Designing a minibinder for an HxlR-type helix-turn-helix protein

The target is an HTH hxlR-type domain-containing protein from Actinomycetes.

Target sequence: MKRTSFAQWPCSIARTMDLLGDWWTPLVLREAFYGIRRFDEFQQELGIARNTLADRLRRLVGEGLLEKRAYQADPVRYDYVLTEKGTDFYGVLAAMSRWGDRWLAGEAGPPVTLHHETCGQDTHAEVVCAHCAGRLTGENTRARLGPGYPPKLADRPDVVRRFAAQEV

Starting binder: GERKFSTVDELFDYALEQNPAIKDYEDEFLDGLLLEEDLKKGDITESQALEAFKKIMKRMAKARPSLAKIFGV

The two are predicted to dock like this:
Amino acid sequence: MKRTSFAQWPCSIARTMDLLGDWWTPLVLREAFYGIRRFDEFQQELGIARNTLADRLRRLVGEGLLEKRAYQADPVRYDYVLTEKGTDFYGVLAAMSRWGDRWLAGEAGPPVTLHHETCGQDTHAEVVCAHCAGRLTGENTRARLGPGYPPKLADRPDVVRRFAAQEV
Amino acid sequence: GERKFSTVDELFDYALEQNPAIKDYEDEFLDGLLLEEDLKKGDITESQALEAFKKIMKRMAKARPSLAKIFGV
């Protein structure tokens, strides 16, 4: 049975979710950020079925977030290494972890903290405006049509209503 | 007697117990695991999966003849 594709949705969130496929894929990426590179190590850390892991690694390689890299020639054996595209996903995971730490952590507090090597502090991610560094919230932002919105869809009444400015 | 396995995962565990050199063929076993997943998704037929799996096992047995008995080839 084929999964619903979001390829026709003009929404970067939906496209990102389509790429990930399910909850295993971002957890595989998390392990890669911890330095896990080999299939059996991913499997051990996640407790994931081997066929599921193989499929998620194939997806991440096919989407360009990981690459298979030979580390032994005879016989050939491979690592899975983060690409530039894959490395750029860190901010998504860090923001997700911040939300999870705030709302899902138990009485003992966050299970993992980030140490920022640049400033020397234990910290957490914040989502900020690229222009003024002010914190972005649902209350101080609104979505607008961007240059990538399909022209054929932009004039539809439901799209116009969705992106109409709120006066209050 | 004859060993029967319901998954590639079970076959891989058995093969590792018989011969640790099976780790040298990780990529071939990853191919087998992907065939199972493709079959589960309906992307290939059972006949296509079986034929492809047999080719993988023959390839491994040719590269390391000591594996032929494990795979029945």

All structures and outcomes here are computed predictions, not laboratory measurements.

1. What is the expected binding outcome of Glu26Ala/Lys69Asp in the starting binder, our baseline? Prediction: probably diminished binding. Binder Glu26, on helix 2, sits near the like-charged target Asp40, while binder Lys69 has no lasting contact. Removing a repulsion looks attractive, yet the design has no reliable placement on the target, and the old contacts do not explain why.

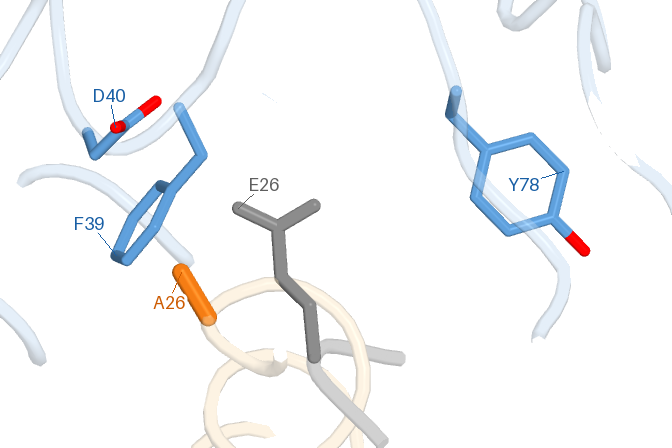
Glu26Ala near target Phe39, Asp40 and Tyr78, with the old side chain gray, the new one orange and target residues blue. In every panel, a dashed line is a polar contact in that particular model; a bond that most other predictions lack is treated as absent in the text.

2. Is Asp27Gly/Leu30Ala/Lys40Arg better, worse or a tie? Prediction: worse. In the baseline, Asp27 rests against target Tyr78, Leu30 meets target Phe39, and Lys40 grazes target Asn51. The new design docks uncertainly. Trimming two side chains may uncover those aromatic rings, and glycine may loosen helix 2.

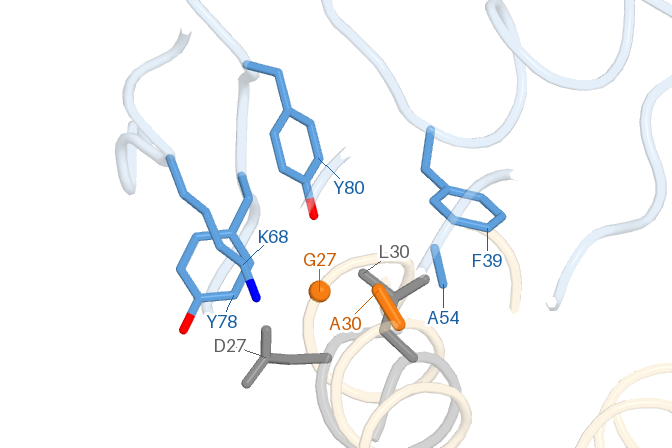
Leu30Ala and Asp27Gly with target Phe39, Tyr78 and Tyr80.

3. Does Asp27Leu/Lys40Arg push predicted affinity up or down? Prediction: down. No dependable binding position emerges. Leucine offers bulk beside target Tyr78 but lacks aspartate's charge and hydrogen bonding, which may matter here, although Lys40Arg could also be responsible.

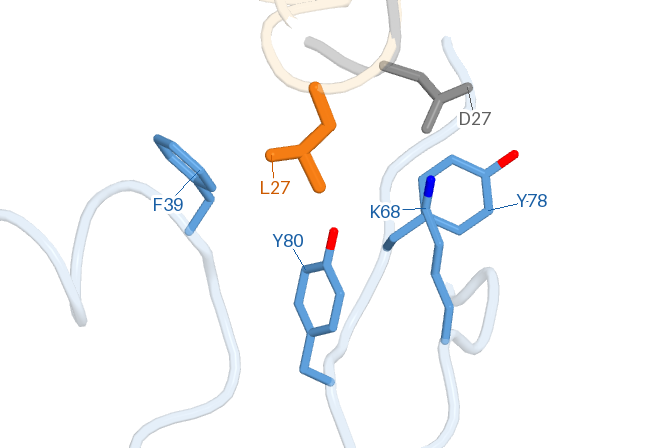
Asp27Leu with target Phe39, Lys68, Tyr78 and Tyr80.

4. What should Lys23Leu/Leu34Ser do to binding? Prediction: probably diminish it. Binder Lys23 only brushes target Arg77, whereas binder Leu34 lies against target Ala54, Asp55 and Arg58. The edited binder cannot be placed reliably, perhaps because small, polar serine cannot cover that helical surface.

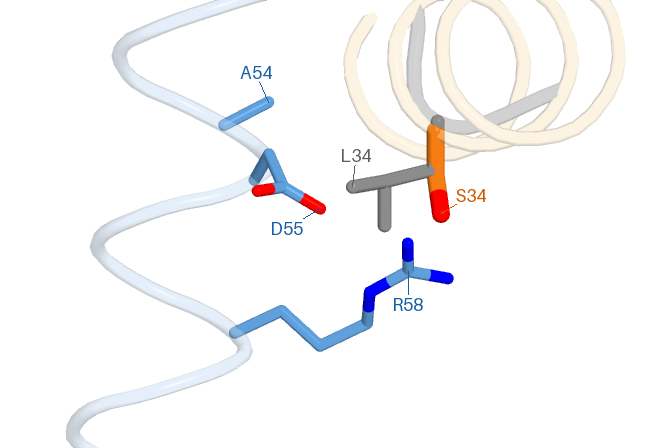
Leu34Ser, overlaid on the baseline pose, with target Ala54, Asp55 and Arg58.

5. Better, worse or tie: which fits Glu28Asp/Glu37Asn? Prediction: far better, and this becomes the baseline. Binder Glu37 hydrogen-bonds to target Asn51 but presses against the like-charged target Asp55. Neutral asparagine bonds to the backbone of target Asn51, plausibly keeping a polar link without the repulsion. Binder position 28 has no stable contact either way. Elsewhere, binder Lys23 gains a salt bridge to target Asp40, and binder Leu33 loses contact with target Ala54.

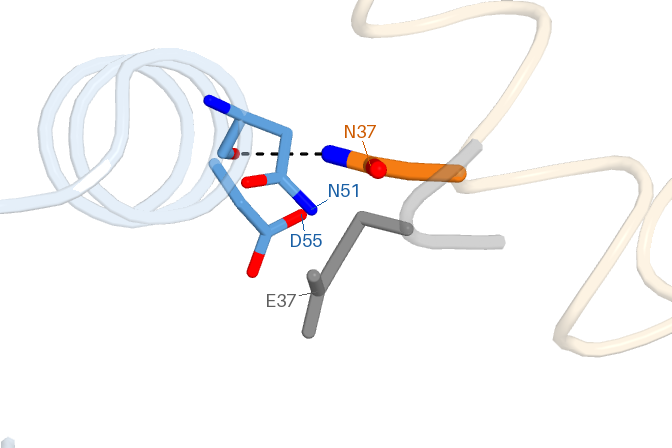
Glu37Asn with target Asn51 and Asp55.

6. Which way does Leu34Phe/Asp38Gly move modelled affinity? Prediction: sharply down. No convincing complex forms. Glycine removes the charge that pairs binder Asp38 with target Arg58, and phenylalanine may be too bulky for leucine's place against target Ala54 and Arg58. Either could account for the drop.

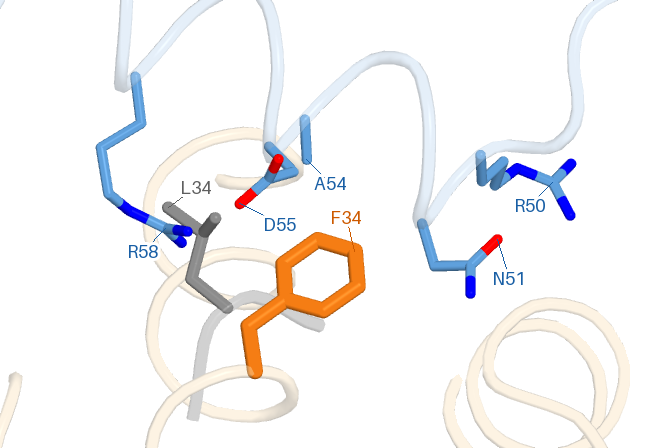
Leu34Phe with target Ala54, Asp55 and Arg58.

7. What binding outcome is expected from Asp24Gln/Glu51Ala/Ala63Ser? Prediction: probably improved binding, so all three edits carry forward. Binder position 24 stays against target Pro75, and binder position 51 remains without a stable partner. On helix 3, the new Ser63 hydrogen-bonds to target loop residue Asp74, which alanine's side chain cannot do. Binder Asp27 also gains packing and a salt bridge with target Arg77. Both additions may help.

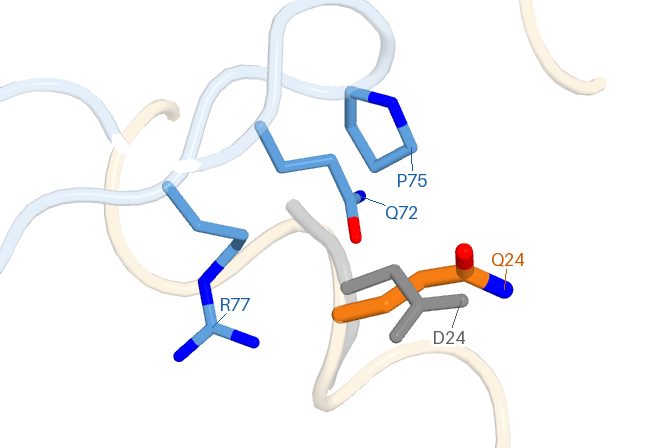
Asp24Gln with target Gln72, Pro75 and Arg77.

8. Would you tag Leu16Phe/Asp28Asn better, worse or tie? Prediction: worse. Binder position 16, on helix 1, loses its faint touch on target Arg50, while binder position 28 still skims target Pro75 and Val76. The cost may be indirect, since the baseline's salt bridge from Glu26 to target Arg77 disappears.

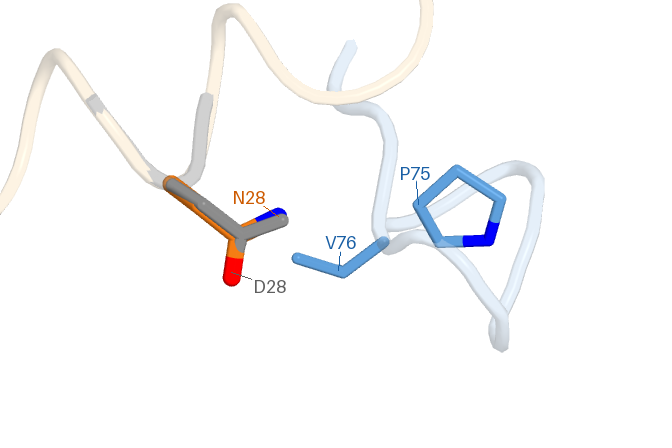
Asp28Asn with target Pro75 and Val76.

9. Does Glu26Ala/Leu34Asp raise or lower computed affinity? Prediction: it falls steeply. Alanine gives up packing against target Phe39 and the bridge to target Arg77. The new Asp34 contacts target Arg58 and pairs with target Lys68, but leaves target Ala54 and Asp55. Despite added packing by binder Asp28 and Leu30, binder Lys23 and Asp27 lose their salt bridges. One new charge pair apparently cannot repay these losses.

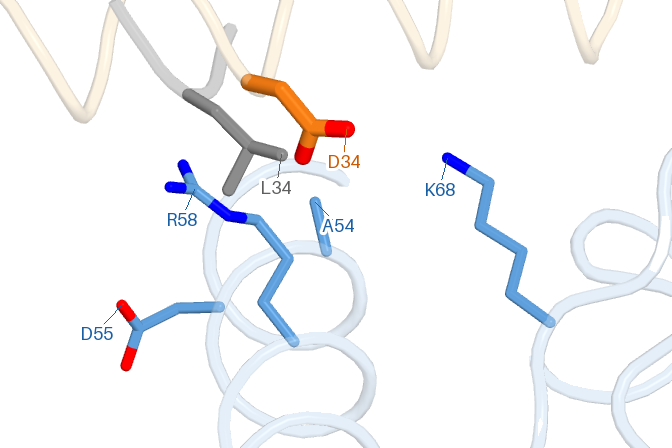
Leu34Asp with target Ala54, Asp55, Arg58 and Lys68.

10. How is binding expected to respond to Asp27Glu/Leu34Ser? Prediction: probably greatly diminished. Binder Asp27 pairs with target Arg77 and hydrogen-bonds to the backbone of target Tyr78, a geometry that longer glutamate may spoil. Serine also removes the hydrophobic bulk of binder Leu34. With no trustworthy docking for this design, the cause stays open.

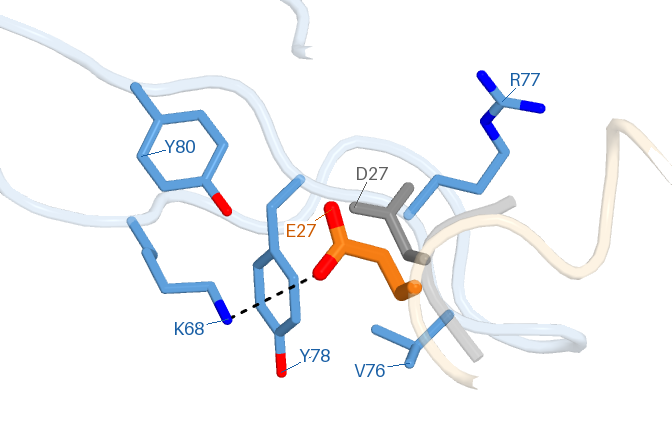
Asp27Glu with target Lys68, Arg77 and Tyr78.

11. Is Gln24Asp/Ser63Glu better, worse or a tie? Prediction: far worse. Binder Asp24 stays on target Pro75 and gains a salt bridge to target Arg77, but binder Glu26 and Asp27 lose theirs. Binder Glu63 just grazes target Pro75, forfeiting serine's hydrogen bond to target Asp74. An acid is plausibly a poor partner for that aspartate.

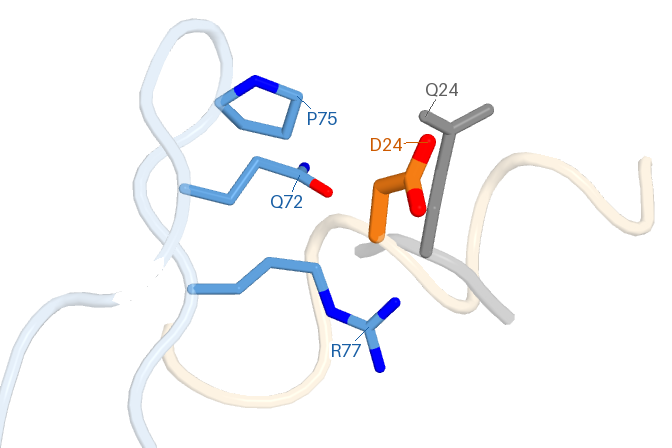
Gln24Asp with target Gln72, Pro75 and Arg77.

12. Does Phe12Tyr/Leu30Val push predicted affinity up or down? Prediction: up, making this the baseline. Tyrosine keeps the contact with target Arg50, and valine the one with target Phe39. Binder Glu26 gains packing and a hydrogen bond to the backbone of target Asp40, and binder Asn37 bonds to target Asp55. Smaller valine may let helix 2 settle closer, though neither edit is isolated here.

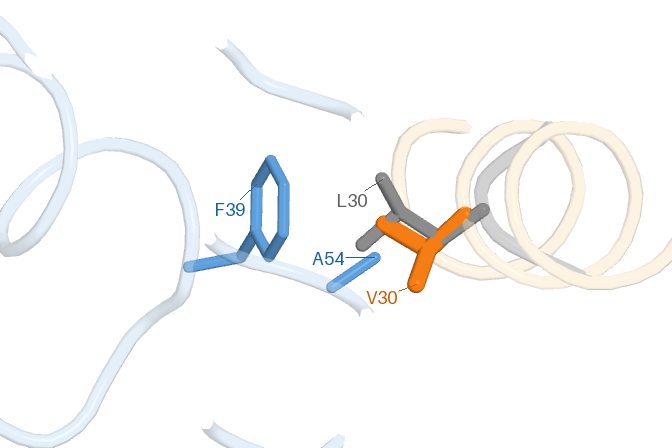
Leu30Val with target Phe39 and Ala54.

13. What is the expected binding outcome of Glu26Ile/Leu33Phe? Prediction: probably much weaker binding. Isoleucine cannot reproduce glutamate's hydrogen bond to the backbone of target Asp40, and phenylalanine adds bulk where binder Leu33 meets target Arg50 and Asn51. The resulting complex is too uncertain to show which matters.

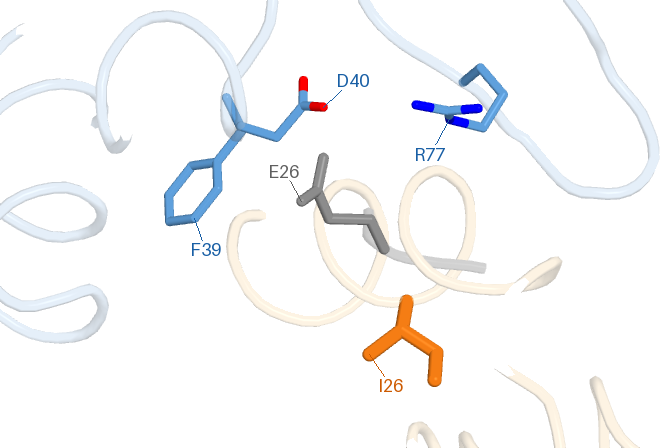
Glu26Ile, overlaid on the baseline pose, with target Phe39, Asp40 and Arg77.

14. Better, worse or tie: which fits Gln24Asp/Asp31Glu/Leu33Phe/Asp43Leu? Prediction: better, and all four edits join the baseline. Binder Phe33 keeps leucine's contacts and also reaches target Phe39. Binder position 24 only skims the target, position 31 loses a faint touch on target Lys68, and binder loop position 43 has no lasting contact. The added aromatic packing is a plausible, unproven cause, and it shifts suspicion in design 13 toward Glu26Ile.

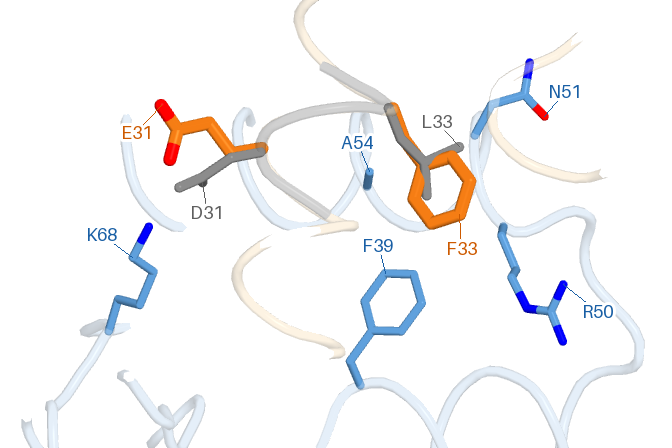
Leu33Phe and Asp31Glu with target Phe39, Arg50, Asn51 and Lys68.

15. Which way does Tyr12Phe/Glu26Ala move modelled affinity? Prediction: neither direction, it seems, so the baseline stays. Either ring lies against target Arg50. Alanine sheds glutamate's packing, hydrogen bond and salt bridge, and binder Lys23 loses its bridge to target Asp40. Relief from repulsion with that same aspartate may offset the losses.

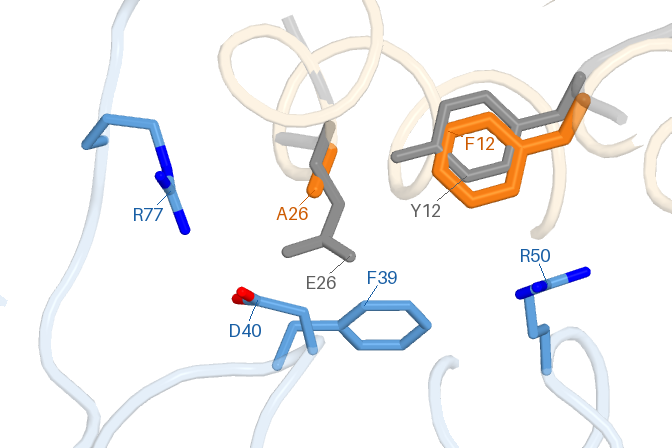
Glu26Ala and Tyr12Phe with target Phe39, Asp40, Arg50 and Arg77.

16. What should Tyr12Gln/Leu34Arg do to binding? Prediction: probably diminish it greatly. The binder finds no reliable seat. Glutamine removes the ring lying against target Arg50, and arginine puts a positive charge where leucine meets target Arg58. Lost packing and repulsion may both contribute.

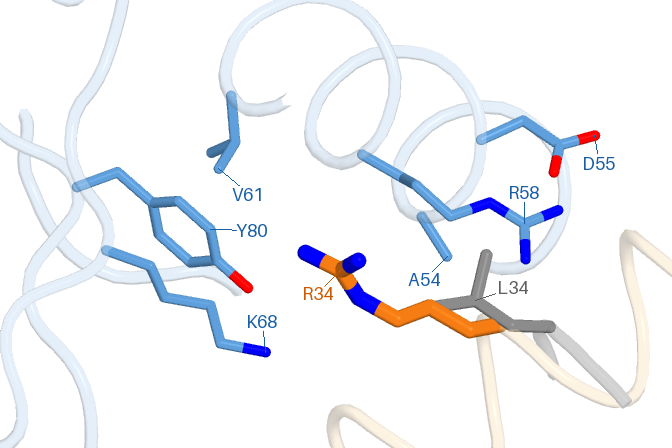
Leu34Arg, overlaid on the baseline pose, with target Ala54, Asp55, Arg58 and Lys68.

The best overall is design 14, predicted to be far better than the start and to form a well-defined interface. It carries Phe12Tyr/Glu28Asp/Leu30Val/Asp31Glu/Leu33Phe/Glu37Asn/Asp43Leu/Glu51Ala/Ala63Ser, with position 24 back at aspartate.

Final binder: GERKFSTVDELYDYALEQNPAIKDYEDDFVEGFLLENDLKKGLITESQALAAFKKIMKRMAKSRPSLAKIFGV

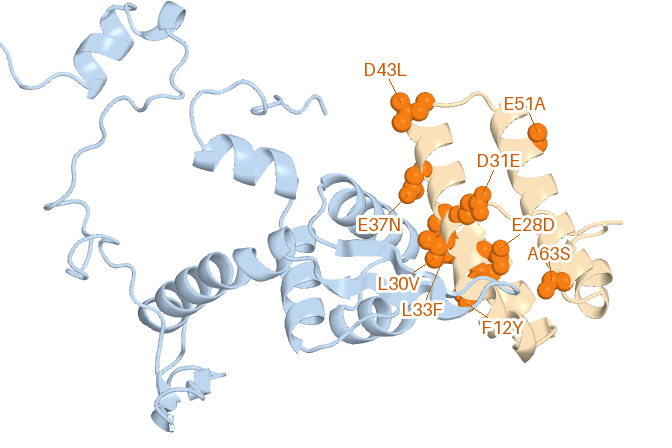
The final complex, with the target pale blue, the binder pale orange and side chains that differ from the start as orange spheres.

Because edits always come in groups, individual preferences are inferences. The predictions favor a hydrophobic strip on binder helix 2: Val30 and Phe33 against target Phe39, and Leu34 against target Ala54, Asp55 and Arg58. Around it they favor neutral Asn37 for target Asn51 and Asp55, Asp27 for target Arg77 and Tyr78, Asp38 for target Arg58, and binder Lys23 and Lys41 for target Asp40 and Asp55, respectively. Binder helix 1 meets target Arg50 with Asp9, Asp13 and an aromatic ring at position 12, while binder Ser63 offers target Asp74 a small hydrogen-bond donor.

The predictions disfavor designs that replace binder Leu34 or Asp27, put glycine in helix 2, or place an acid at binder position 63. Binder Glu26 is less clear-cut: it is well connected, yet alanine is tolerated in one setting, so contacts alone do not prove a residue essential.